# How an Antibody Sits on a DnaA N-Terminal Domain

The target is a bacterial DnaA N-terminal domain-containing protein. DnaA is best known as the protein that starts chromosome replication in bacteria. The binder is an antibody Fv, a heavy-chain and a light-chain variable domain, each numbered sequentially from its first residue.

Target sequence: MSSESSKGNNPVLWEKLLNELEDKLQLGLLDRLRRVAAYHFEGDILILEPGTDQDREYFKGKAINQTLRLFAEKVAKVEKVRID

Starting design: VH: QVQLQQSDAELVKPGASVKISCKASGYDLTGEDVHWVKQKPEQGLEWIGYIFQSLNKPKYNEKFKGKATLTADKSSSTAYMQLNSLTSEDSAVYFCKMFLLDYWGQGTTLTVSS VL: DIVMTQSQKFMSTSLGNRVSVTCKASQNVYKFFAWFQQKPGQSPKTLIYSASNRDSGVPDRFTGSGSGTDFTLTINNVQSEDLAEYFCQQQYAMPLTFGGGTKLEIK

Predicted complex (target, then binder):
Amino acid sequence: MSSESSKGNNPVLWEKLLNELEDKLQLGLLDRLRRVAAYHFEGDILILEPGTDQDREYFKGKAINQTLRLFAEKVAKVEKVRID
Amino acid sequence: QVQLQQSDAELVKPGASVKISCKASGYDLTGEDVHWVKQKPEQGLEWIGYIFQSLNKPKYNEKFKGKATLTADKSSSTAYMQLNSLTSEDSAVYFCKMFLLDYWGQGTTLTVSS
Amino acid sequence: DIVMTQSQKFMSTSLGNRVSVTCKASQNVYKFFAWFQQKPGQSPKTLIYSASNRDSGVPDRFTGSGSGTDFTLTINNVQSEDLAEYFCQQQYAMPLTFGGGTKLEIK
Repeated sequence: MSSESSKGNNPVLWEKLLNELEDKLQLGLLDRLRRVAAYHFEGDILILEPGTDQDREYFKGKAINQTLRLFAEKVAKVEKVRID
Repeated sequence: QVQLQQSDAELVKPGASVKISCKASGYDLTGEDVHWVKQKPEQGLEWIGYIFQSLNKPKYNEKFKGKATLTADKSSSTAYMQLNSLTSEDSAVYFCKMFLLDYWGQGTTLTVSS
Repeated sequence: DIVMTQSQKFMSTSLGNRVSVTCKASQNVYKFFAWFQQKPGQSPKTLIYSASNRDSGVPDRFTGSGSGTDFTLTINNVQSEDLAEYFCQQQYAMPLTFGGGTKLEIK
């Protein structure tokens, strides 16, 4: 699994999140995370710029967003995931 | 509205194989993890495994390796589960489900009878 | 495998009462945990995801609580349509595992 060093501000932490999803049966979510246009860790918020409008709607789903938040909290002390 | 439509009930003899389908309408399964669940009457639910539709990449509960084979057809938005070497213990209702979305198939009843 | 235990197989109650269905995990599953409702002859339906979040369309009288190993589904003001079996599921580690179910009867 390669990391995307230019998409955001913390490639090590981003790859840790992606690896956790791969280990925990979240391949659909992982696939969409790998194709984001950008991500940023800002304090306790993870900010995502989705790769497509369809992915944006997917990430805004309550169950999806909450699941991503739980993984991000576990990996990175993130308390909120914002979709731009 | 999104629906997962499973194939019809099956009555088969021991030793046979069956292939159960799960077709999505109103939703594209390509980016989804489709899970399969077994339920025997008056008993709990057992997770069989899932398949990531985009890569046709399955993962199995160890209890069902060799029993179940999960595949995907991206062009028809359909997931499949084949059950091999059937015995009476395989008689159950089988559900497909999208993992994080609350869409369940209606269930497919399999009866294995000599 | 993470074992999910619902110690009460049957519960009986009256309309308007409050009931609690419990589920224990054999190891920490954090909040990767869901409650499902299954009415006779139907597919299961998600009630609660991520331990405490109600799924779309689920009435406010259903409340999920807990984290780690001890989880509770509370049904306030029980209605006749709540006649169902309730299953818990851990969603933390493969294989995903369900509790044995709790059948709620309404008298």

The starting design sits across two helical stretches of the target and the loop beside them. The heavy chain covers the stretch from L25 to R32: Y50 and F52 lie against the target's L27, D33 hydrogen-bonds to the backbone of G28, and E32 forms a salt bridge with R32. Heavy-chain L100 reaches over to I64 and T67. The light chain takes most of the other helix, with Y49 on K62, A63 and Q66, and F32 on L70 and F71. Light-chain Y92, M94 and L96 return to K24 and L25, with Y92 also touching K74.

Everything here, structures and outcomes alike, is computed: we are reading predicted shifts in binding, not laboratory measurements. Each trial is compared with the reference, the best design so far.

## The light chain over L70 and F71

Trial 1 pairs two light-chain swaps, F32R in CDR-L1 and Y92W in CDR-L3. In the reference, F32 rests on the target's L70 and F71, while Y92 covers K24 and K74. Computed binding goes down by a large margin, and the reference stays. The model offers no trustworthy placement for either new side chain, so there are no contacts to interpret. A charged arginine probably suits the greasy L70 and F71 poorly, but the trial cannot separate the two swaps.

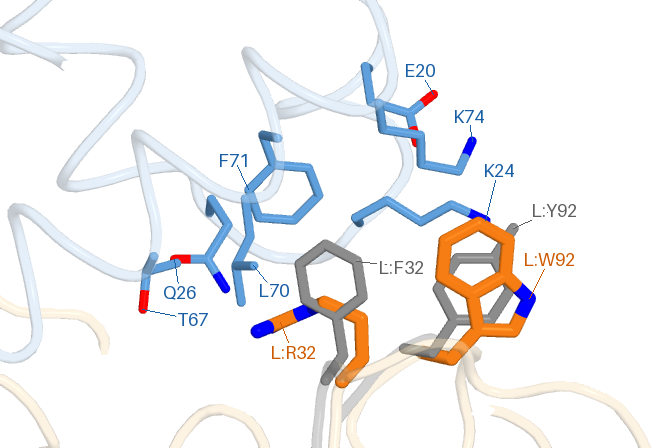
Light-chain F32R and Y92W laid onto the earlier design's pose, near the target's K24, L70, F71 and K74; old side chains are gray, new ones orange and target residues blue. Each close-up shows one of several predicted models, with close polar atoms joined by dashes; the text follows the consensus of the predictions, so the two can differ.

Trial 2 makes light-chain F32L alone, at the same spot over L70 and F71. Computed binding goes down, and the reference is kept. Yet L32 still covers L70 and F71 and adds T67. The losses are on the heavy chain, where W47 and Y50 come away from L25 and Y50 also leaves L27. The local contacts do not explain the drop; the weakened heavy-chain packing may.

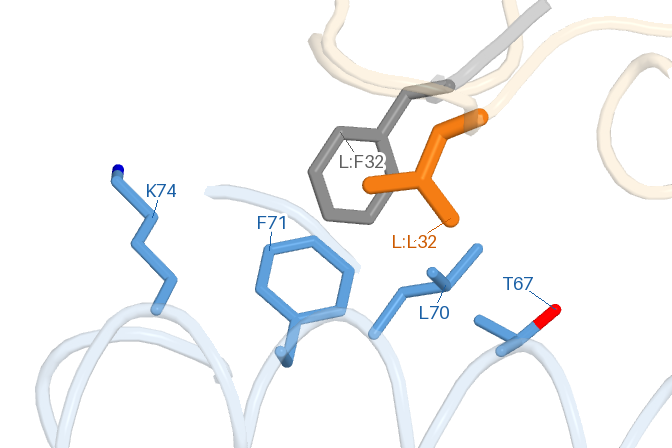
Light-chain F32L beside the target's T67, L70 and F71.

## Heavy-chain loops around L25 to D31

Trial 3 turns to CDR-H3 with heavy-chain F99S. F99 lies against the target's Q26. Computed binding hardly moves, so the reference does not change. S99 makes only glancing contact with L25 and Q26, which suggests that the phenyl ring adds little here.

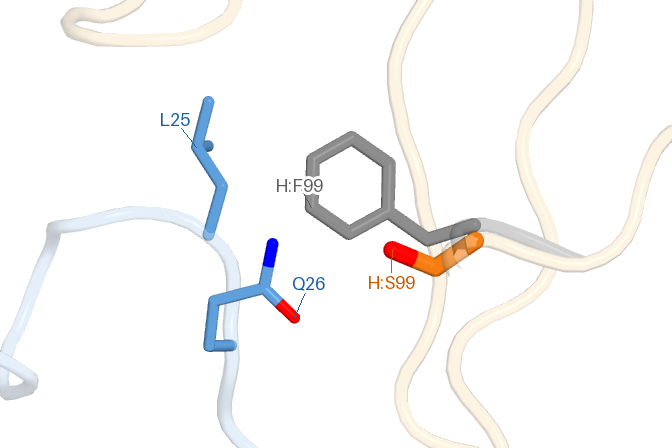
Heavy-chain F99S near the target's L25 and Q26.

Trial 4 combines heavy-chain F52Y in CDR-H2 with heavy-chain F99G. F52 covers the target's L27, G28 and D31; F99 touches Q26. Once more computed binding stays about level, and the reference stands. Y52 keeps all three of F52's contacts and gains a hydrogen bond to D31, while G99 has no lasting contact and E32 loses its salt bridge with R32. The gain and the losses may offset each other, though the trial cannot show it.

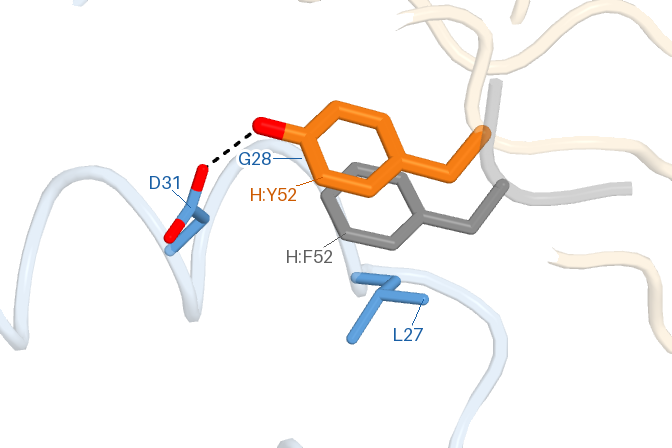
Heavy-chain F52Y against the target's L27, G28 and D31.

## CDR-H2 and CDR-L3 on either side of the loop

Trial 5 joins heavy-chain F52Y to light-chain M94F. F52 makes the contacts just described, and M94 sits on the target's L25. Computed binding goes up, and this design becomes the reference. Y52 again adds its hydrogen bond to D31, and F94 spreads over D23, K24 and L25. The heavy chain shifts towards Q26, with D33, H35 and Y50 all meeting it, while W47 and Y50 leave L25. A polar tyrosine beside an acid and a broad aromatic ring over the loop both look favorable, but their shares cannot be divided.

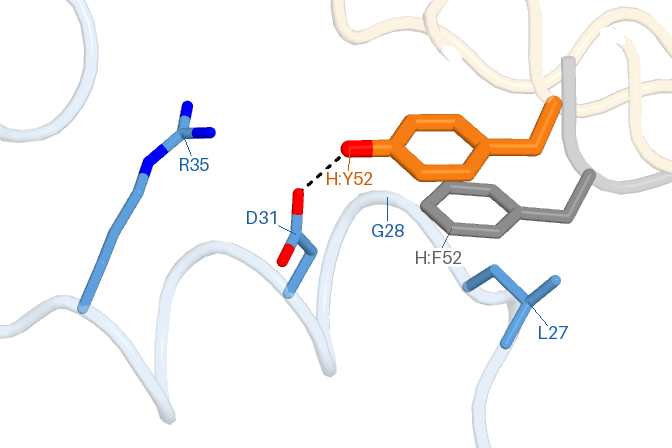
Heavy-chain F52Y against the target's L27, G28 and D31.

Trial 6 pairs heavy-chain Y52L with light-chain N53Y in CDR-L2. Y52 holds L27, G28 and D31, while N53 only grazes the target's Q66. Computed binding drops steeply, and the reference remains. L52 keeps L27 alone, and the hydrogen bond to D31 goes, as a leucine side chain cannot form one. Y53 does settle on Q66, but any benefit is outweighed. Heavy-chain D33 and H35 also lose hydrogen bonds, so the damage spreads beyond the swapped positions.

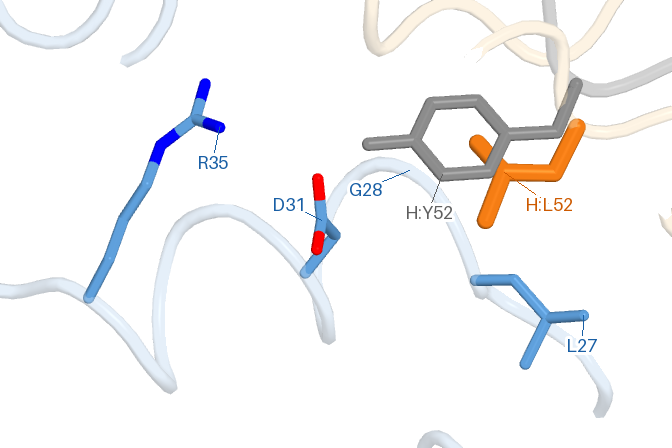
Heavy-chain Y52L near the target's L27, G28 and D31.

Trial 7 is light-chain Y92D on its own. In the reference, Y92 lies over the target's K24, F71 and K74. Computed binding goes down, and the reference holds. D92 does form salt bridges with K24 and K74, plus a backbone hydrogen bond to K24. It gives up the contact with F71, however, and heavy-chain D33 and H35 lose their hydrogen bonds to L27 and Q26. New charge pairs apparently do not make up for the lost aromatic cover.

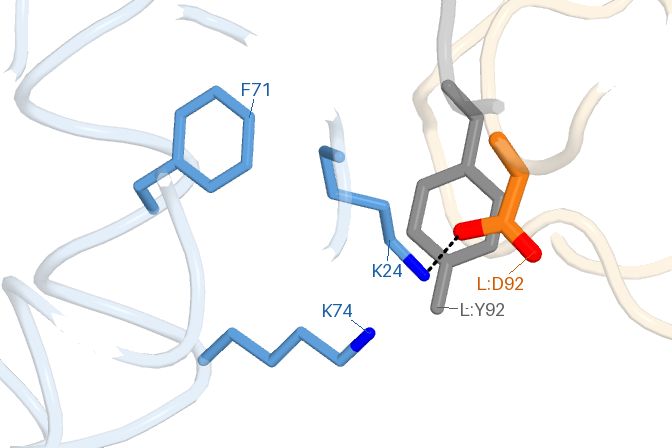
Light-chain Y92D among the target's K24, F71 and K74.

Trial 8 couples heavy-chain Y52R with light-chain Y49H. Y52 holds L27, G28 and D31; Y49, a framework residue, covers the target's K62, A63 and Q66. Computed binding falls far below the reference, which is retained. Neither new side chain has a placement the model trusts. Arginine could in principle pair with D31, so charge alone does not explain the result, and the swaps cannot be told apart.

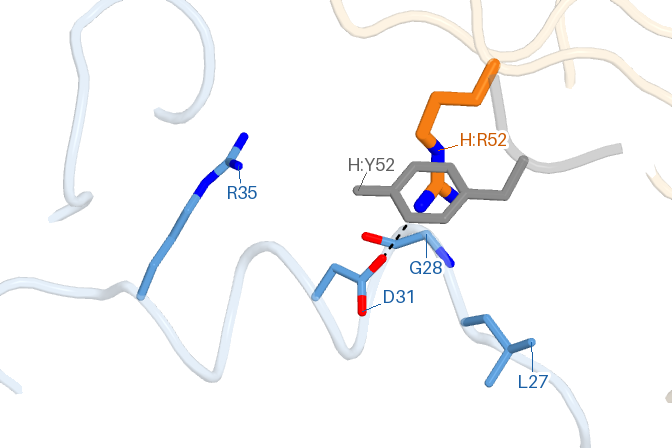
Heavy-chain Y52R near the target's L27, G28 and D31.

Trial 9 brings together heavy-chain G31A in CDR-H1 and heavy-chain Y50K in CDR-H2. G31 makes a backbone hydrogen bond to the target's R32. Y50 lies on Q26 and L27 and hydrogen-bonds to the backbone of L27. Computed binding goes down sharply, leaving the reference in place. A31 keeps its bond to R32, but K50 has only a hydrogen bond to the backbone of L25. The likelier culprit is Y50K, since lysine lacks the ring that covered Q26 and L27.

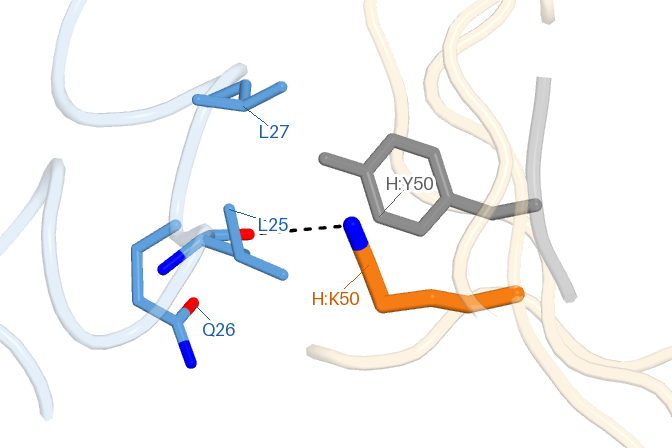
Heavy-chain Y50K near the target's L25, Q26 and L27.

Trial 10 sets heavy-chain K57F beside light-chain F94E. K57 rests on the target's L27, and F94 covers D23, K24 and L25. Computed binding again falls heavily, and the reference survives. F57 still rests on L27, whereas E94 keeps only L25. Replacing a broad aromatic ring with a charged side chain probably costs packing here, though K57F may share the blame.

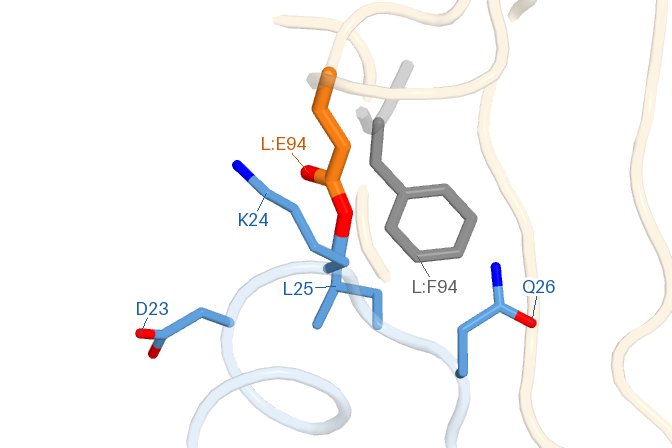
Light-chain F94E near the target's D23, K24 and L25.

## The D31 edge, and L70 and F71 again

Trial 11 combines heavy-chain L55K in CDR-H2 with light-chain F32L. L55 has no lasting contact with the target, and F32 sits on L70 and F71. Computed binding goes up, giving a new reference. K55 forms a salt bridge with the target's D31, and L32 touches T67, L70 and F71. Opposite charges meeting at D31 are a plausible source of the gain, especially as F32L alone lowered computed binding in the earlier design. That background differed, though, so the credit stays open.

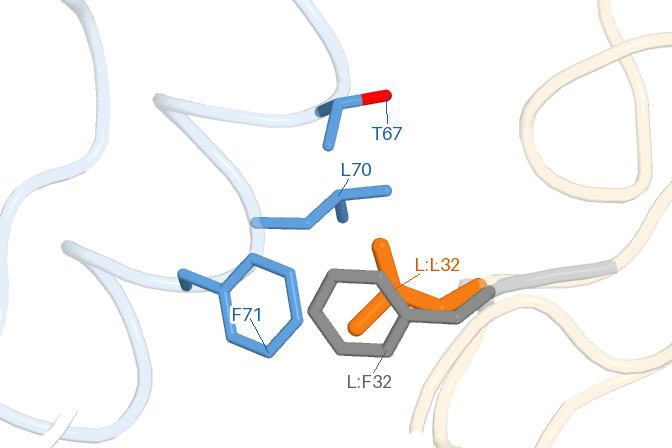
Light-chain F32L beside the target's T67, L70 and F71.

Trial 12 joins heavy-chain L100K in CDR-H3 to light-chain Y92L. L100 nestles against the target's I64 and T67, and Y92 covers K24 and F71. Computed binding collapses, so the reference is unchanged. The whole pose shifts: K100 moves to Y58, and L92 has only slight contact with K24, L70 and F71. A charged lysine is probably a poor substitute for leucine beside I64, but with two swaps and a moved pose, neither can be blamed alone.

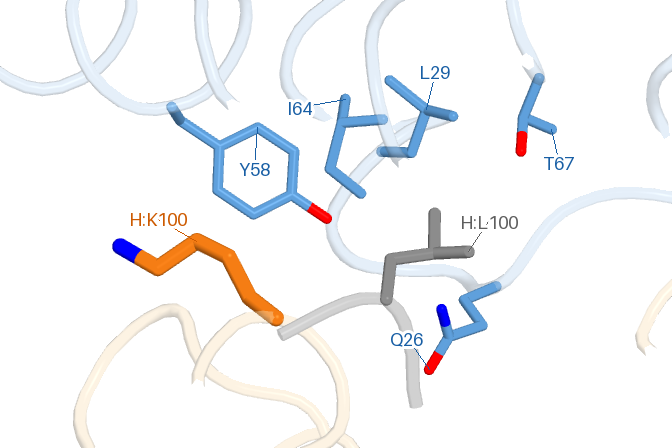
Heavy-chain L100K near the target's Y58, I64 and T67.

## CDR-L3 over K24 and L25

Trial 13 pairs light-chain A93V with light-chain F94M. A93 hardly meets the target's K24, while F94 covers K24 and L25. Computed binding goes down, and the reference carries on. V93 now leans on K24, M94 keeps only L25, and L32 loses T67. Methionine's lack of an aromatic ring may matter, but the pair leaves that unsettled.

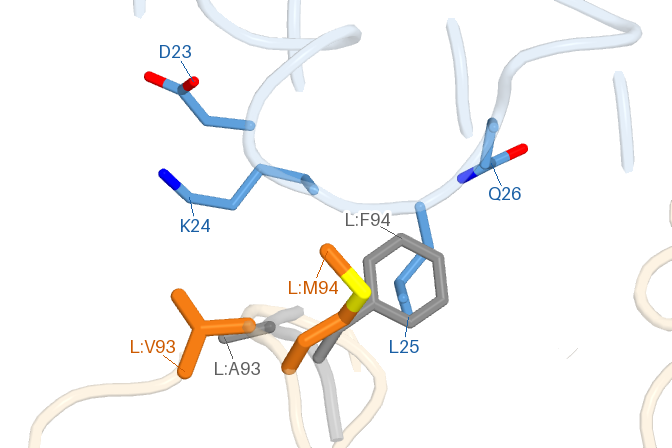
Light-chain A93V and F94M near the target's K24 and L25.

Trial 14 tests light-chain F94M by itself, starting from the same contacts with K24 and L25. Computed binding goes down a long way, and the reference stays put. M94 still touches both residues, so its own contacts do not account for the fall. The changes appear across the interface, where heavy-chain D33 and Y50 lose hydrogen bonds to the backbone of L27 and Y50 leaves Q26. The aromatic ring may help hold that arrangement together.

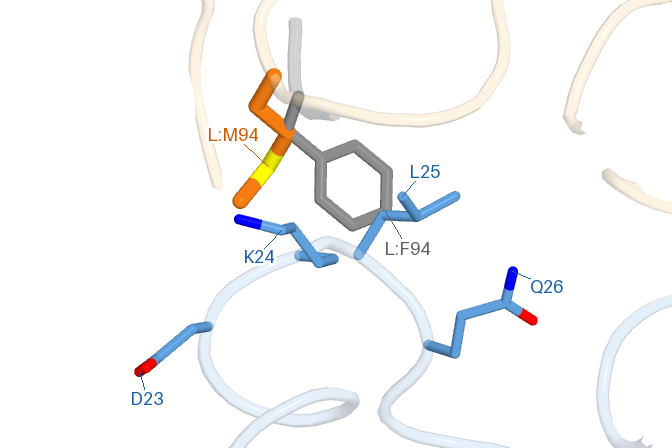
Light-chain F94M near the target's K24 and L25.

Trial 15 is light-chain L96S alone. In the reference, L96 has no steady contact with the target. Computed binding goes up, and the design becomes the reference. S96 now rests on the target's L25. Heavy-chain H35 also moves to L25, hydrogen-bonding to its backbone, and D33 gains contact with L27, while Y50 gives up Q26 and its bond to L27. The smaller serine may leave room for this rearrangement.

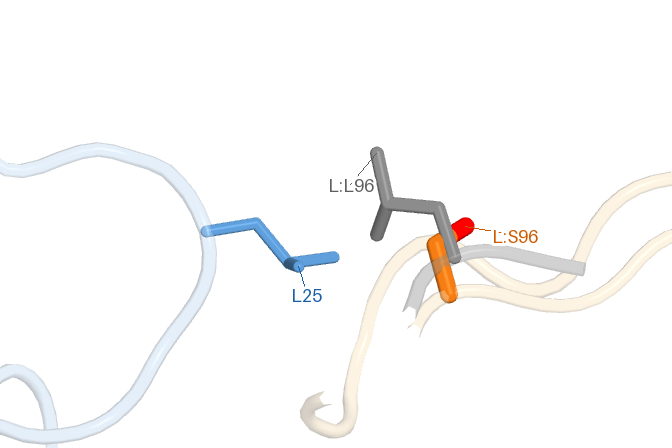
Light-chain L96S beside the target's L25.

Trial 16 puts heavy-chain L100F together with light-chain S96D. L100 sits on I64 and T67, and S96 on L25. Computed binding goes down, and the reference is kept. F100 reaches more of the target, touching L29, A63, I64 and T67, but D96 has no lasting contact. H35 returns to Q26, and D33 loses L27. The charge on D96 may disfavor the packing at L25, though L100F could contribute too.

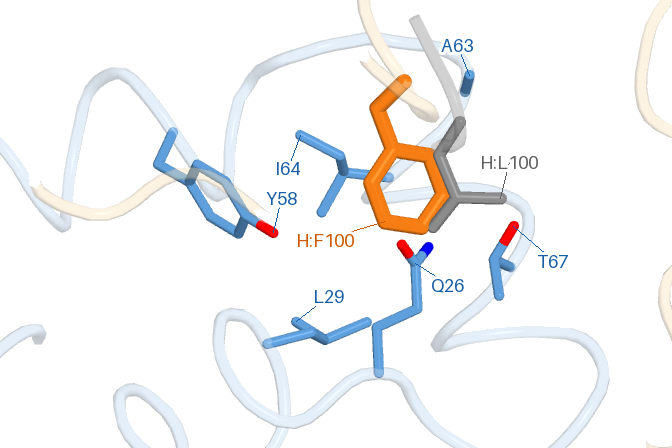
Heavy-chain L100F near the target's L29, A63, I64 and T67.

## The finished interface

The best design overall is the one from trial 15. It carries heavy-chain F52Y and L55K with light-chain F32L, M94F and L96S, and its computed binding is far above the starting design's.

Final design: VH: QVQLQQSDAELVKPGASVKISCKASGYDLTGEDVHWVKQKPEQGLEWIGYIYQSKNKPKYNEKFKGKATLTADKSSSTAYMQLNSLTSEDSAVYFCKMFLLDYWGQGTTLTVSS VL: DIVMTQSQKFMSTSLGNRVSVTCKASQNVYKLFAWFQQKPGQSPKTLIYSASNRDSGVPDRFTGSGSGTDFTLTINNVQSEDLAEYFCQQQYAFPSTFGGGTKLEIK

Its modelled interface is confident. Heavy-chain Y52 and K55 both engage the target's D31, H35, W47, Y50 and F99 gather at L25, and L100 holds I64 and T67. On the light chain, F94 and S96 meet L25, Y92 spans K24, F71 and K74, and L32 and Y49 cover the second helix.

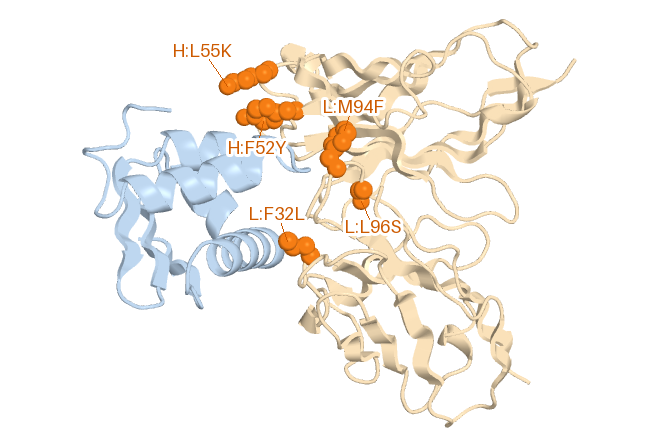
The whole final complex, with the target pale blue, the binder pale orange and the side chains that differ from the start shown as orange spheres.

## What this target wants from a binder

The predictions favor a heavy chain that treats the target's L27 to D31 as a mixed surface, greasy at one end and acidic at the other. Tyrosine at heavy-chain 52 serves both, and lysine at 55 adds a charge partner for D31, though each came in alongside another swap. Tyrosine at heavy-chain 50 and leucine at 100 look worth keeping; lysine at either coincides with a large predicted loss, always in company. Heavy-chain 99 appears tolerant, at least in the starting design.

On the light chain, position 94 favors phenylalanine: methionine alone costs much of the computed binding in the later design. Position 92 favors tyrosine, because aspartate fares worse even with two salt bridges. Position 96 favors a small, uncharged serine. At 32, leucine or phenylalanine can cover L70 and F71, and which is better seems to depend on the rest of the design.

What to avoid is charge placed where the target offers mainly greasy contact, and trading aromatic cover around K24 and L25 for new polar bonds. Contacts gained at one position can also be outweighed by those lost elsewhere. The effects of heavy-chain G31A and K57F, and of light-chain Y49H, N53Y and A93V, remain unresolved, since each was tried only with a partner.